# Nanobody variants against a bacterial DUF736 domain-containing protein

Target, a DUF736 domain-containing protein from Bacteria: MATIGTFTADKDGFTGTLRTLTLNVKAKLVPNDKGDNEHAPDFRVQAAGYDIGAAWRKVSKAERLYISVTLDDPSFPATVYARLIEEEGGTHNLIWSRSKPQVA

Starting nanobody (VHH), numbered sequentially along the chain: EVQLVESGGGVVQPGGSLRLSCAASGFTLGLRVMYWYRQAAGIERELIASIIIVDHIRYVDSVKGRFTISRDNSENTMYLQMNSLRAEDTGLYYCASSRSILYEGPRSRIDYWGQGTLVTVSS

A model of the two together, with the target as the first chain:
Amino acid sequence: MATIGTFTADKDGFTGTLRTLTLNVKAKLVPNDKGDNEHAPDFRVQAAGYDIGAAWRKVSKAERLYISVTLDDPSFPATVYARLIEEEGGTHNLIWSRSKPQVA
Amino acid sequence: EVQLVESGGGVVQPGGSLRLSCAASGFTLGLRVMYWYRQAAGIERELIASIIIVDHIRYVDSVKGRFTISRDNSENTMYLQMNSLRAEDTGLYYCASSRSILYEGPRSRIDYWGQGTLVTVSS
């Protein structure tokens, strides 16, 4: 698992950067209008004006709120799965894993 | 500017029901952990209910089974349905929110408070 981004919370979303060996771009998690559909994503992930993914608010077995992130863009060879986790001081780190996160 | 406005308080007899509302502006309520607190005279505010996400709602034991929290994302409003009210439920009821996505129960950080709505349960 690796840190592939650092984000700061704003009013309804997050703004930060995605950084991997081949990516170094500004990105945002913006609110998604999900209406009453609890299964719809809470956020869309955007970079350079493109939707490149989706995100959901989840609660872990340890009663911790995190954000499950899925990135998928035609330029990616495979879907990228990550978790956005709040650290002390309010910084949010995007933690990549090769395995799909379990949906809560 | 973030604002939380409570309404629906009033005077009710023991065993009665009230529904409180918390209208939010300046942020999307459904993307936050939302809280209900109450304050009886001479006592500090106490956490009574939280909605973390749709499927993770928490209540303190004294209200469990009698109070139900819910929210309406289209109206950006949270509700507290209070049934089987008792004299000890009398107090000011506040909705609250945090900038943090962390949930730590009564120790959760609260950044925004409404002004409160008064509930009086008396015979």
């Amino acid at each position: 698992m690796a840190t592939i981004g650092t984000f700061t919370a704003d009013k309804d979303g997050f703004t930060g950067t995605l950084r991997t060996l081949t990516l170094n771009v500004k990105a945002k998690l913006v609110p998604n209008d999900k209406g009453d559909n609890e299964h719809a994503p809470d956020f869309r992930v955007q970079a350079a004006g493109y939707d490149i993914g989706a995100a959901w608010r989840k609660v872990s077995k340890a009663e911790r709120l995190y954000i499950s992130v899925t990135l998928d863009d035609p330029s990616f060879p495979a879907t990228v799965y990550a978790r956005l986790i709040e650290e002390e001081g309010g910084t949010h780190n995007l933690i990549w894993s090769r395995s799909k996160p379990q949906v809560a | 500017e973030v604002q939380l406005v409570e309404s629906g308080g009033g005077v009710v007899q023991p065993g009665g029901s009230l529904r409180l509302s918390c209208a939010a502006s300046g942020f999307t309520l459904g993307l936050r952990v939302m809280y209900w607190y109450r304050q009886a005279a001479g006592i500090e505010r106490e956490l009574i209910a939280s909605i973390i996400i749709v499927d993770h709602i928490r209540y303190v034991d004294s209200v469990k089974g009698r109070f139900t929290i819910s929210r309406d994302n289209s109206e950006n409003t949270m509700y507290l349905q209070m049934n089987s009210l008792r004299a000890e439920d009398t107090g000011l009821y506040y909705c609250a929110s945090s900038r943090s996505i962390l949930y730590e129960g009564p120790r959760s950080r609260i950044d925004y408070w409404g002004q409160g709505t008064l509930v009086t349960v008396s015979s």

All structures and outcomes here are computed predictions, and none has been checked by experiment.

## The CDR loops at target D12, R57 and E86

The first variant combined T28D in the nanobody's CDR1 with I101V in CDR3, and it ranked far worse than the starting design, the initial baseline. Binder T28 had hydrogen-bonded to target D12 through both backbone and side chain, while binder I101 lay against target L65 and E86, with a backbone hydrogen bond to E86. The variant could not be placed reliably, so its contacts were unknown. An aspartate might have repelled target D12, and valine offers less packing surface, but the two effects could not be separated.

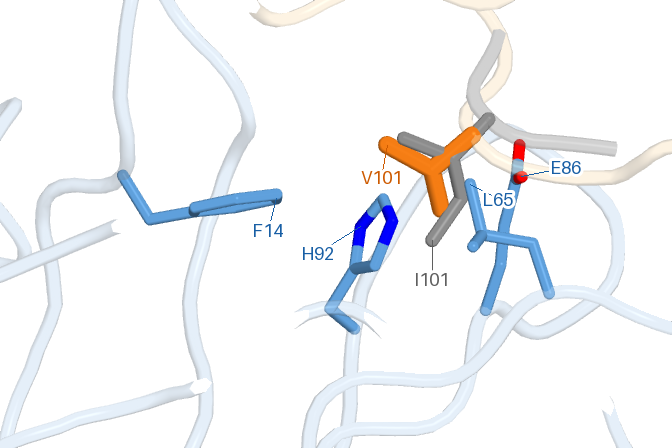
Binder mutation I101V near target F14, L65, E86 and H92, with the old side chain gray, the new one orange and target residues blue. These views use one predicted model apiece and draw its polar contacts as dashes; the description keeps to bonds found in a majority of the models.

I101N with L102Q came out about level with the baseline in the prediction. Both original side chains had rested on target E86. In a shifted pose, binder N101 hydrogen-bonded to target R64 and the L65 backbone, and binder Q102 to target R64 and the A62 backbone. Binder R32 gained a salt bridge to target E86, while binder T28 lost its bonds to target D12. The gains and losses apparently balanced, and the pair was not kept.

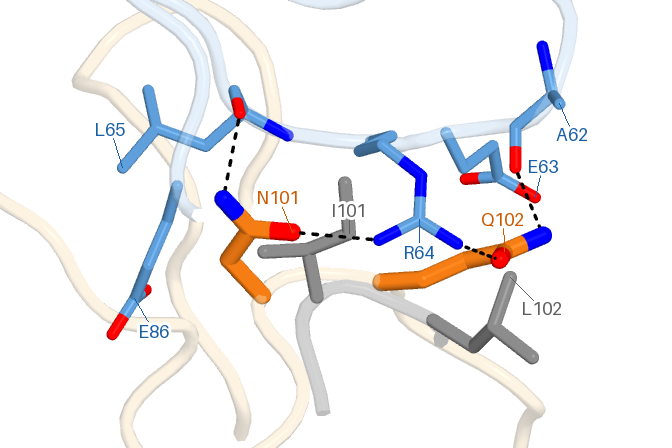
I101N and L102Q beside target A62, R64, L65 and E86, with the old binder laid onto the new pose.

With I52N and I101Q, computed binding went down sharply. Binder I52 had made a backbone hydrogen bond to target R57, and binder I101 had covered target L65. No trustworthy pose emerged to show what replaced these contacts. Exchanging two hydrophobic side chains for amides may have been costly, since buried amides need hydrogen-bond partners.

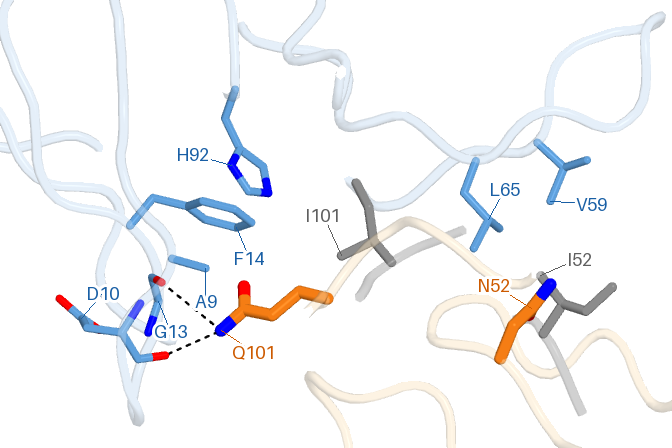
I101Q and I52N with target residues including F14, V59, L65 and H92.

G26E plus G30L underperformed badly in silico. Binder G26 had only grazed target K11, whereas the backbone of binder G30 had hydrogen-bonded to target R57. Glycine permits tight approaches and unusual backbone angles, so larger residues may have distorted CDR1, although the pose was too uncertain to confirm this.

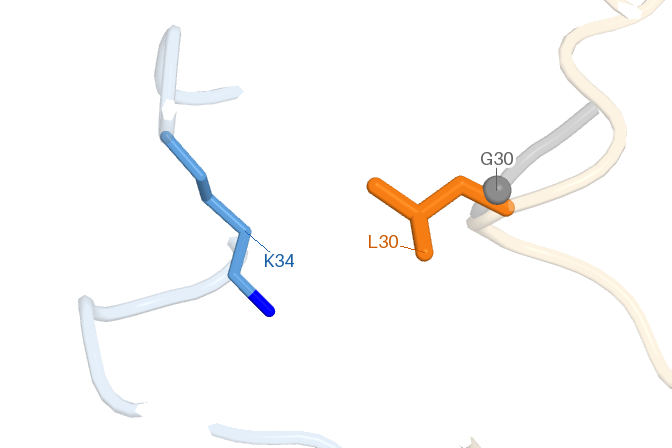
G30L shown with target K34.

The variant carrying F27I and L31F was a far poorer predicted binder. Binder F27 had made only marginal contact with target D12, but binder L31 had nestled among target D12, P31, D42 and F43, its backbone bonded to target R57. A rigid ring might have fitted that site less well than leucine. With two mutations and no dependable pose, neither could be blamed alone.

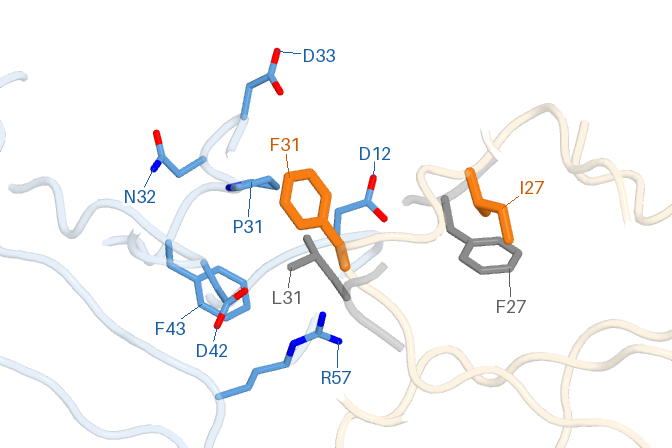
L31F and F27I among target residues including D12, P31, D42, F43 and R57.

## CDR2 at target V59 and CDR3 at target E86

H56M alone came out behind in the prediction. Binder H56 had leaned on target V59, and methionine kept that contact while also reaching target E63. Nearby, however, binder I53 lost its packing against target K58. That loss may have outweighed the benefit of laying a nonpolar side chain against a glutamate.

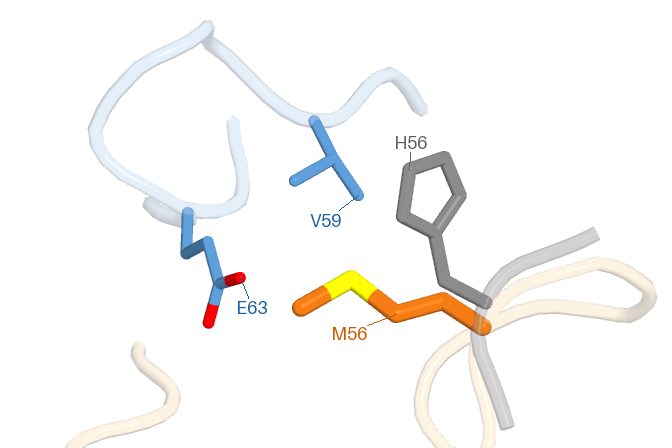
H56M beside target V59 and E63.

L102R, also a single mutation, outperformed the starting design in silico by a wide margin and became the baseline. Leucine had simply packed against target E86. Arginine preserved that packing and added a hydrogen bond to the E86 backbone. Its long aliphatic stem could stand in for leucine, and its positive charge probably suited the acidic run of target E86, E87 and E88, though no salt bridge was modelled.

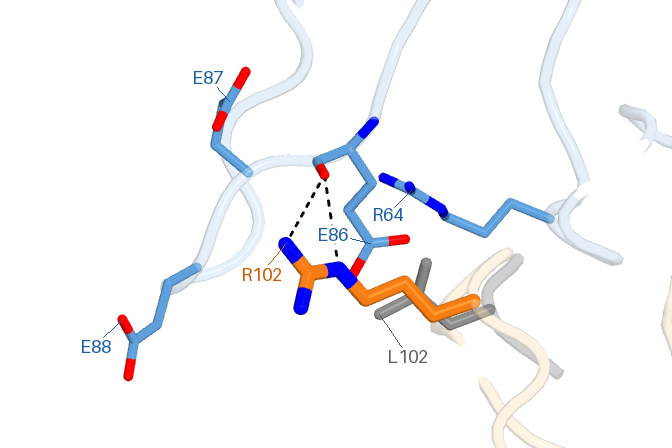
L102R with target R64, E86, E87 and E88.

## The target's K11–D12 loop and the strand around E63

Adding L31F and R32Y to this baseline gave a variant that ranked far worse. Binder L31 had been sitting against target P31, D42 and F43, and binder R32 had hydrogen-bonded to the backbone of target K11. The new complex had no well-defined arrangement. Two adjacent aromatic rings might have crowded this stretch of CDR1.

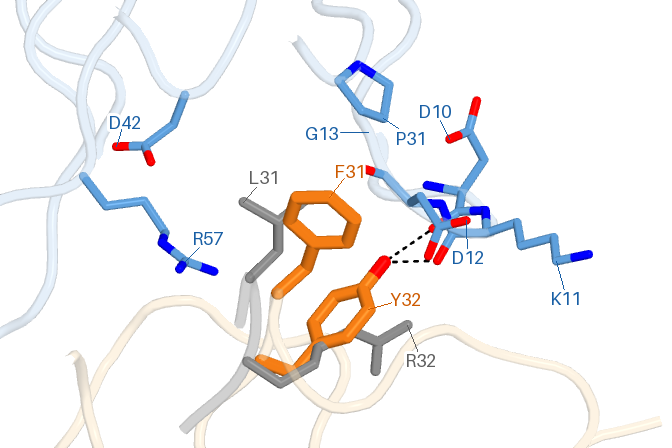
L31F and R32Y near target K11, D12, P31, D42 and R57.

R58K left computed binding essentially unchanged, and the baseline stayed as it was. Binder R58 had formed a salt bridge with target E63, and lysine formed the same bridge. The position seemed to accept either kind of positive side chain.

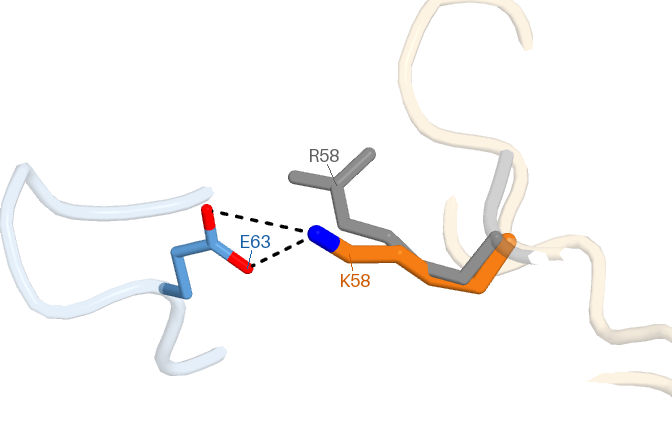
R58K opposite target E63.

F27K together with R32D fell far behind in the prediction. Binder F27 had brushed target K11 and D12, and binder R32 had bonded to the target K11 backbone. The variant's placement was unreliable, but charge offered a plausible explanation: the new lysine could have ended up near target K11, and the new aspartate near target D12.

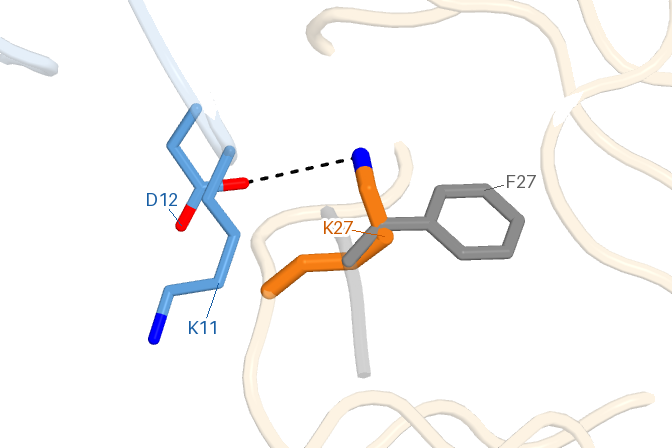
F27K beside target K11 and D12.

R32S with Y103G made a much poorer predicted binder, for which no convincing pose was found. Serine may have been too short to keep binder R32's bond to the target K11 backbone. Binder Y103 had scarcely reached target E63, so its contacts explained little, although glycine could have loosened CDR3.

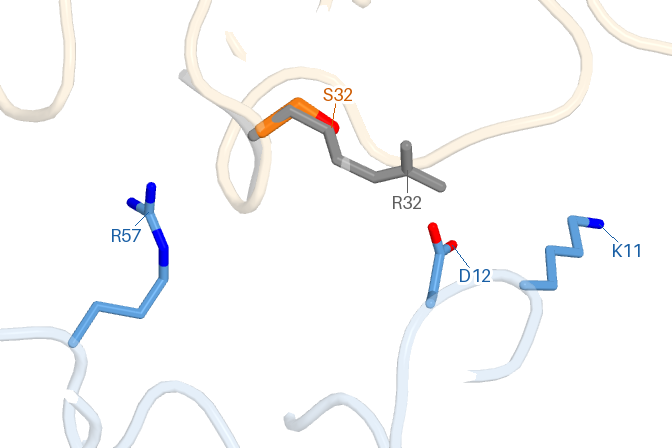
R32S near target K11, D12 and R57, with the variant laid onto the earlier design's pose.

R32H and I52L together ranked better, and both were carried forward. Binder H32 kept the hydrogen bond to the target K11 backbone and added one to target D12. Binder L52 retained the backbone bond to target R57 but lost the packing that isoleucine had made with target L65. Elsewhere, binder F27 and R99 settled against target K11, and binder I101 against target Y66. The compact histidine may have let the target loop sit closer, but neither mutation was tested alone.

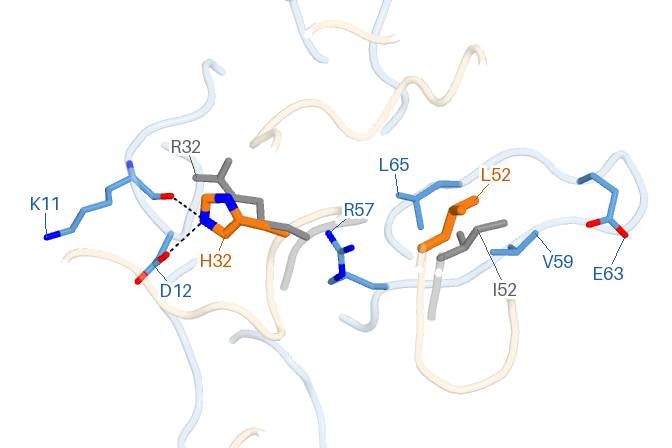
I52L and R32H with target K11, D12, R57, V59, E63 and L65.

## CDR1 and CDR3 around target K11, F43 and L65

Computed binding dropped steeply from this baseline with H32Y and I101V. The pose shifted, and binder Y32 engaged target E86 in place of K11 and D12. Binder I101 had touched target L65, Y66, I67, E86 and H92; valine kept L65 and E86 and added target R64, but gave up the rest. Binder F27 and T28 also lost their hold on the target's K11–D12 loop. New main-chain hydrogen bonds from CDR3 to target E63 and L65 evidently did not compensate.

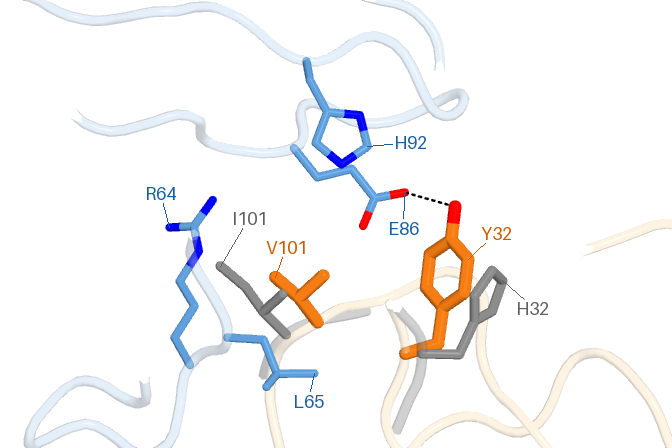
I101V and H32Y near target R64, L65, E86 and H92, with the old binder laid onto the new pose.

G26D with R99N ranked about the same as the baseline and was not retained. Where glycine had hardly met target K11, binder D26 packed against it and formed a salt bridge. Binder N99 traded arginine's packing on target K11 for contact with target A9 and D10 and a hydrogen bond to the K11 backbone. Meanwhile binder T28 and H32 lost their hydrogen bonds to target D12, which may have cancelled the gains.

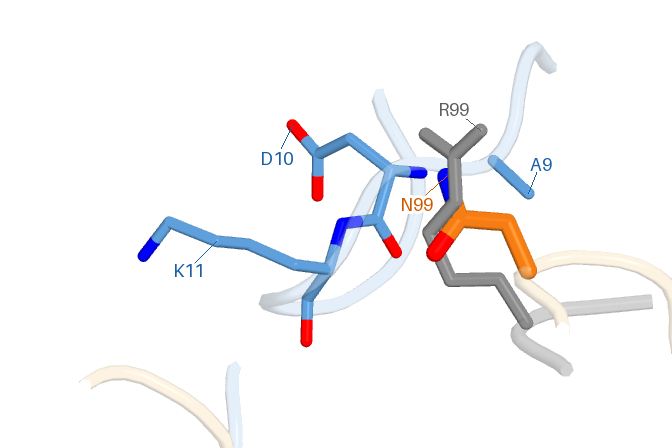
R99N beside target A9, D10 and K11.

R58K combined with I101L came out ahead in the prediction and became the baseline. Binder K58 preserved the salt bridge to target E63, and binder H56 gained packing on that glutamate. Binder L101 kept isoleucine's contacts with target L65, I67, E86 and H92, including the backbone bond to E86, but no longer touched target Y66. Because R58K alone had been neutral on an earlier baseline, leucine was the likelier contributor, perhaps through a better fit in shape. It was never isolated, however, and the contacts did not clearly explain the gain.

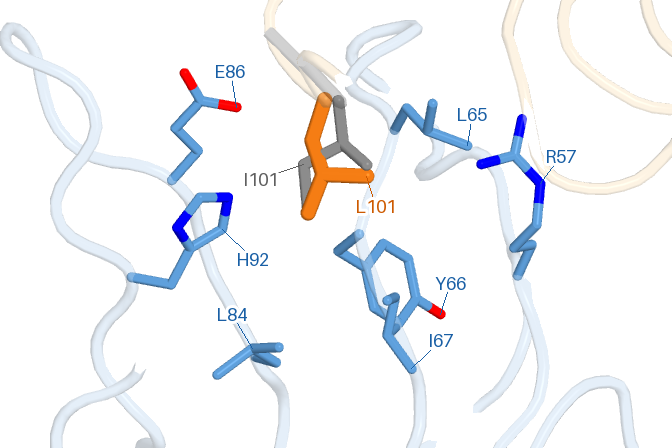
I101L among target residues including L65, Y66, I67, L84, E86 and H92.

L31F on its own underperformed this baseline in silico and was dropped. Phenylalanine touched the same target residues as leucine (D12, P31, D42 and F43) and kept the backbone bond to target R57. The contacts therefore did not account for the decline, though the larger, flatter ring may have fitted less comfortably. Both earlier pairs containing L31F were consistent with that reading.

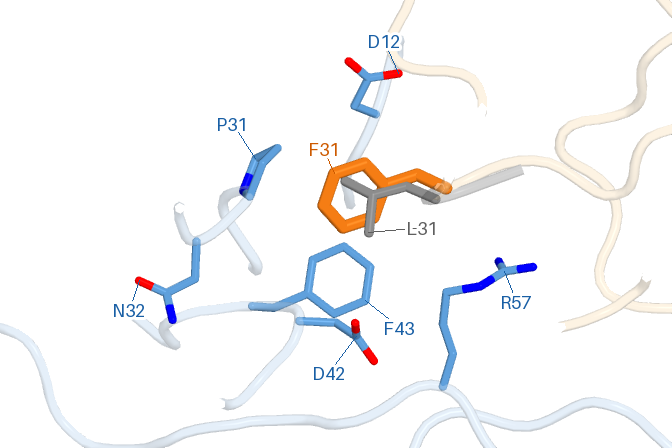
L31F with target D12, P31, N32, D42, F43 and R57.

## The whole interface

The best design carried R32H, I52L, R58K, I101L and L102R. It ranked far better than the start, and its interface was predicted with confidence.

Final nanobody: EVQLVESGGGVVQPGGSLRLSCAASGFTLGLHVMYWYRQAAGIERELIASILIVDHIKYVDSVKGRFTISRDNSENTMYLQMNSLRAEDTGLYYCASSRSLRYEGPRSRIDYWGQGTLVTVSS

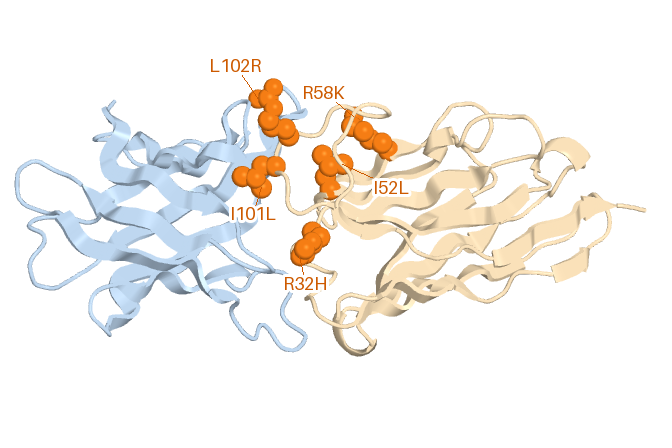
The whole final complex, with the target pale blue, the binder pale orange and the side chains that differ from the start as orange spheres.

In the binder's CDR1, the predictions favored leucine at 31 against target P31, D42 and F43, flanked by modestly sized hydrogen-bonding residues, threonine at 28 and histidine at 32, to hold the target's K11–D12 loop. In CDR2 they favored aliphatic side chains at 52 and 53 along target R57 to V59, histidine over methionine at 56, and either lysine or arginine at 58 facing target E63. In CDR3, the preferred arrangement had serine at 100 hydrogen-bonded to target E86 and leucine at 101 against target L65, I67 and H92. Arginine at binder position 102, resting on target E86 and E88 in the final design, was the clearest single improvement, even though it ended up near the positive charge of target R64.

The predictions argued directly against binder F31 and M56. Less certainly, because these mutations came in pairs, they disfavored aspartate at binder position 28, tyrosine, aspartate or serine at 32, asparagine at 52, valine or glutamine at 101, and replacing binder F27, G30 or Y103. New polar contacts brought no predicted advantage when the hydrogen bonds to target D12 were lost in exchange.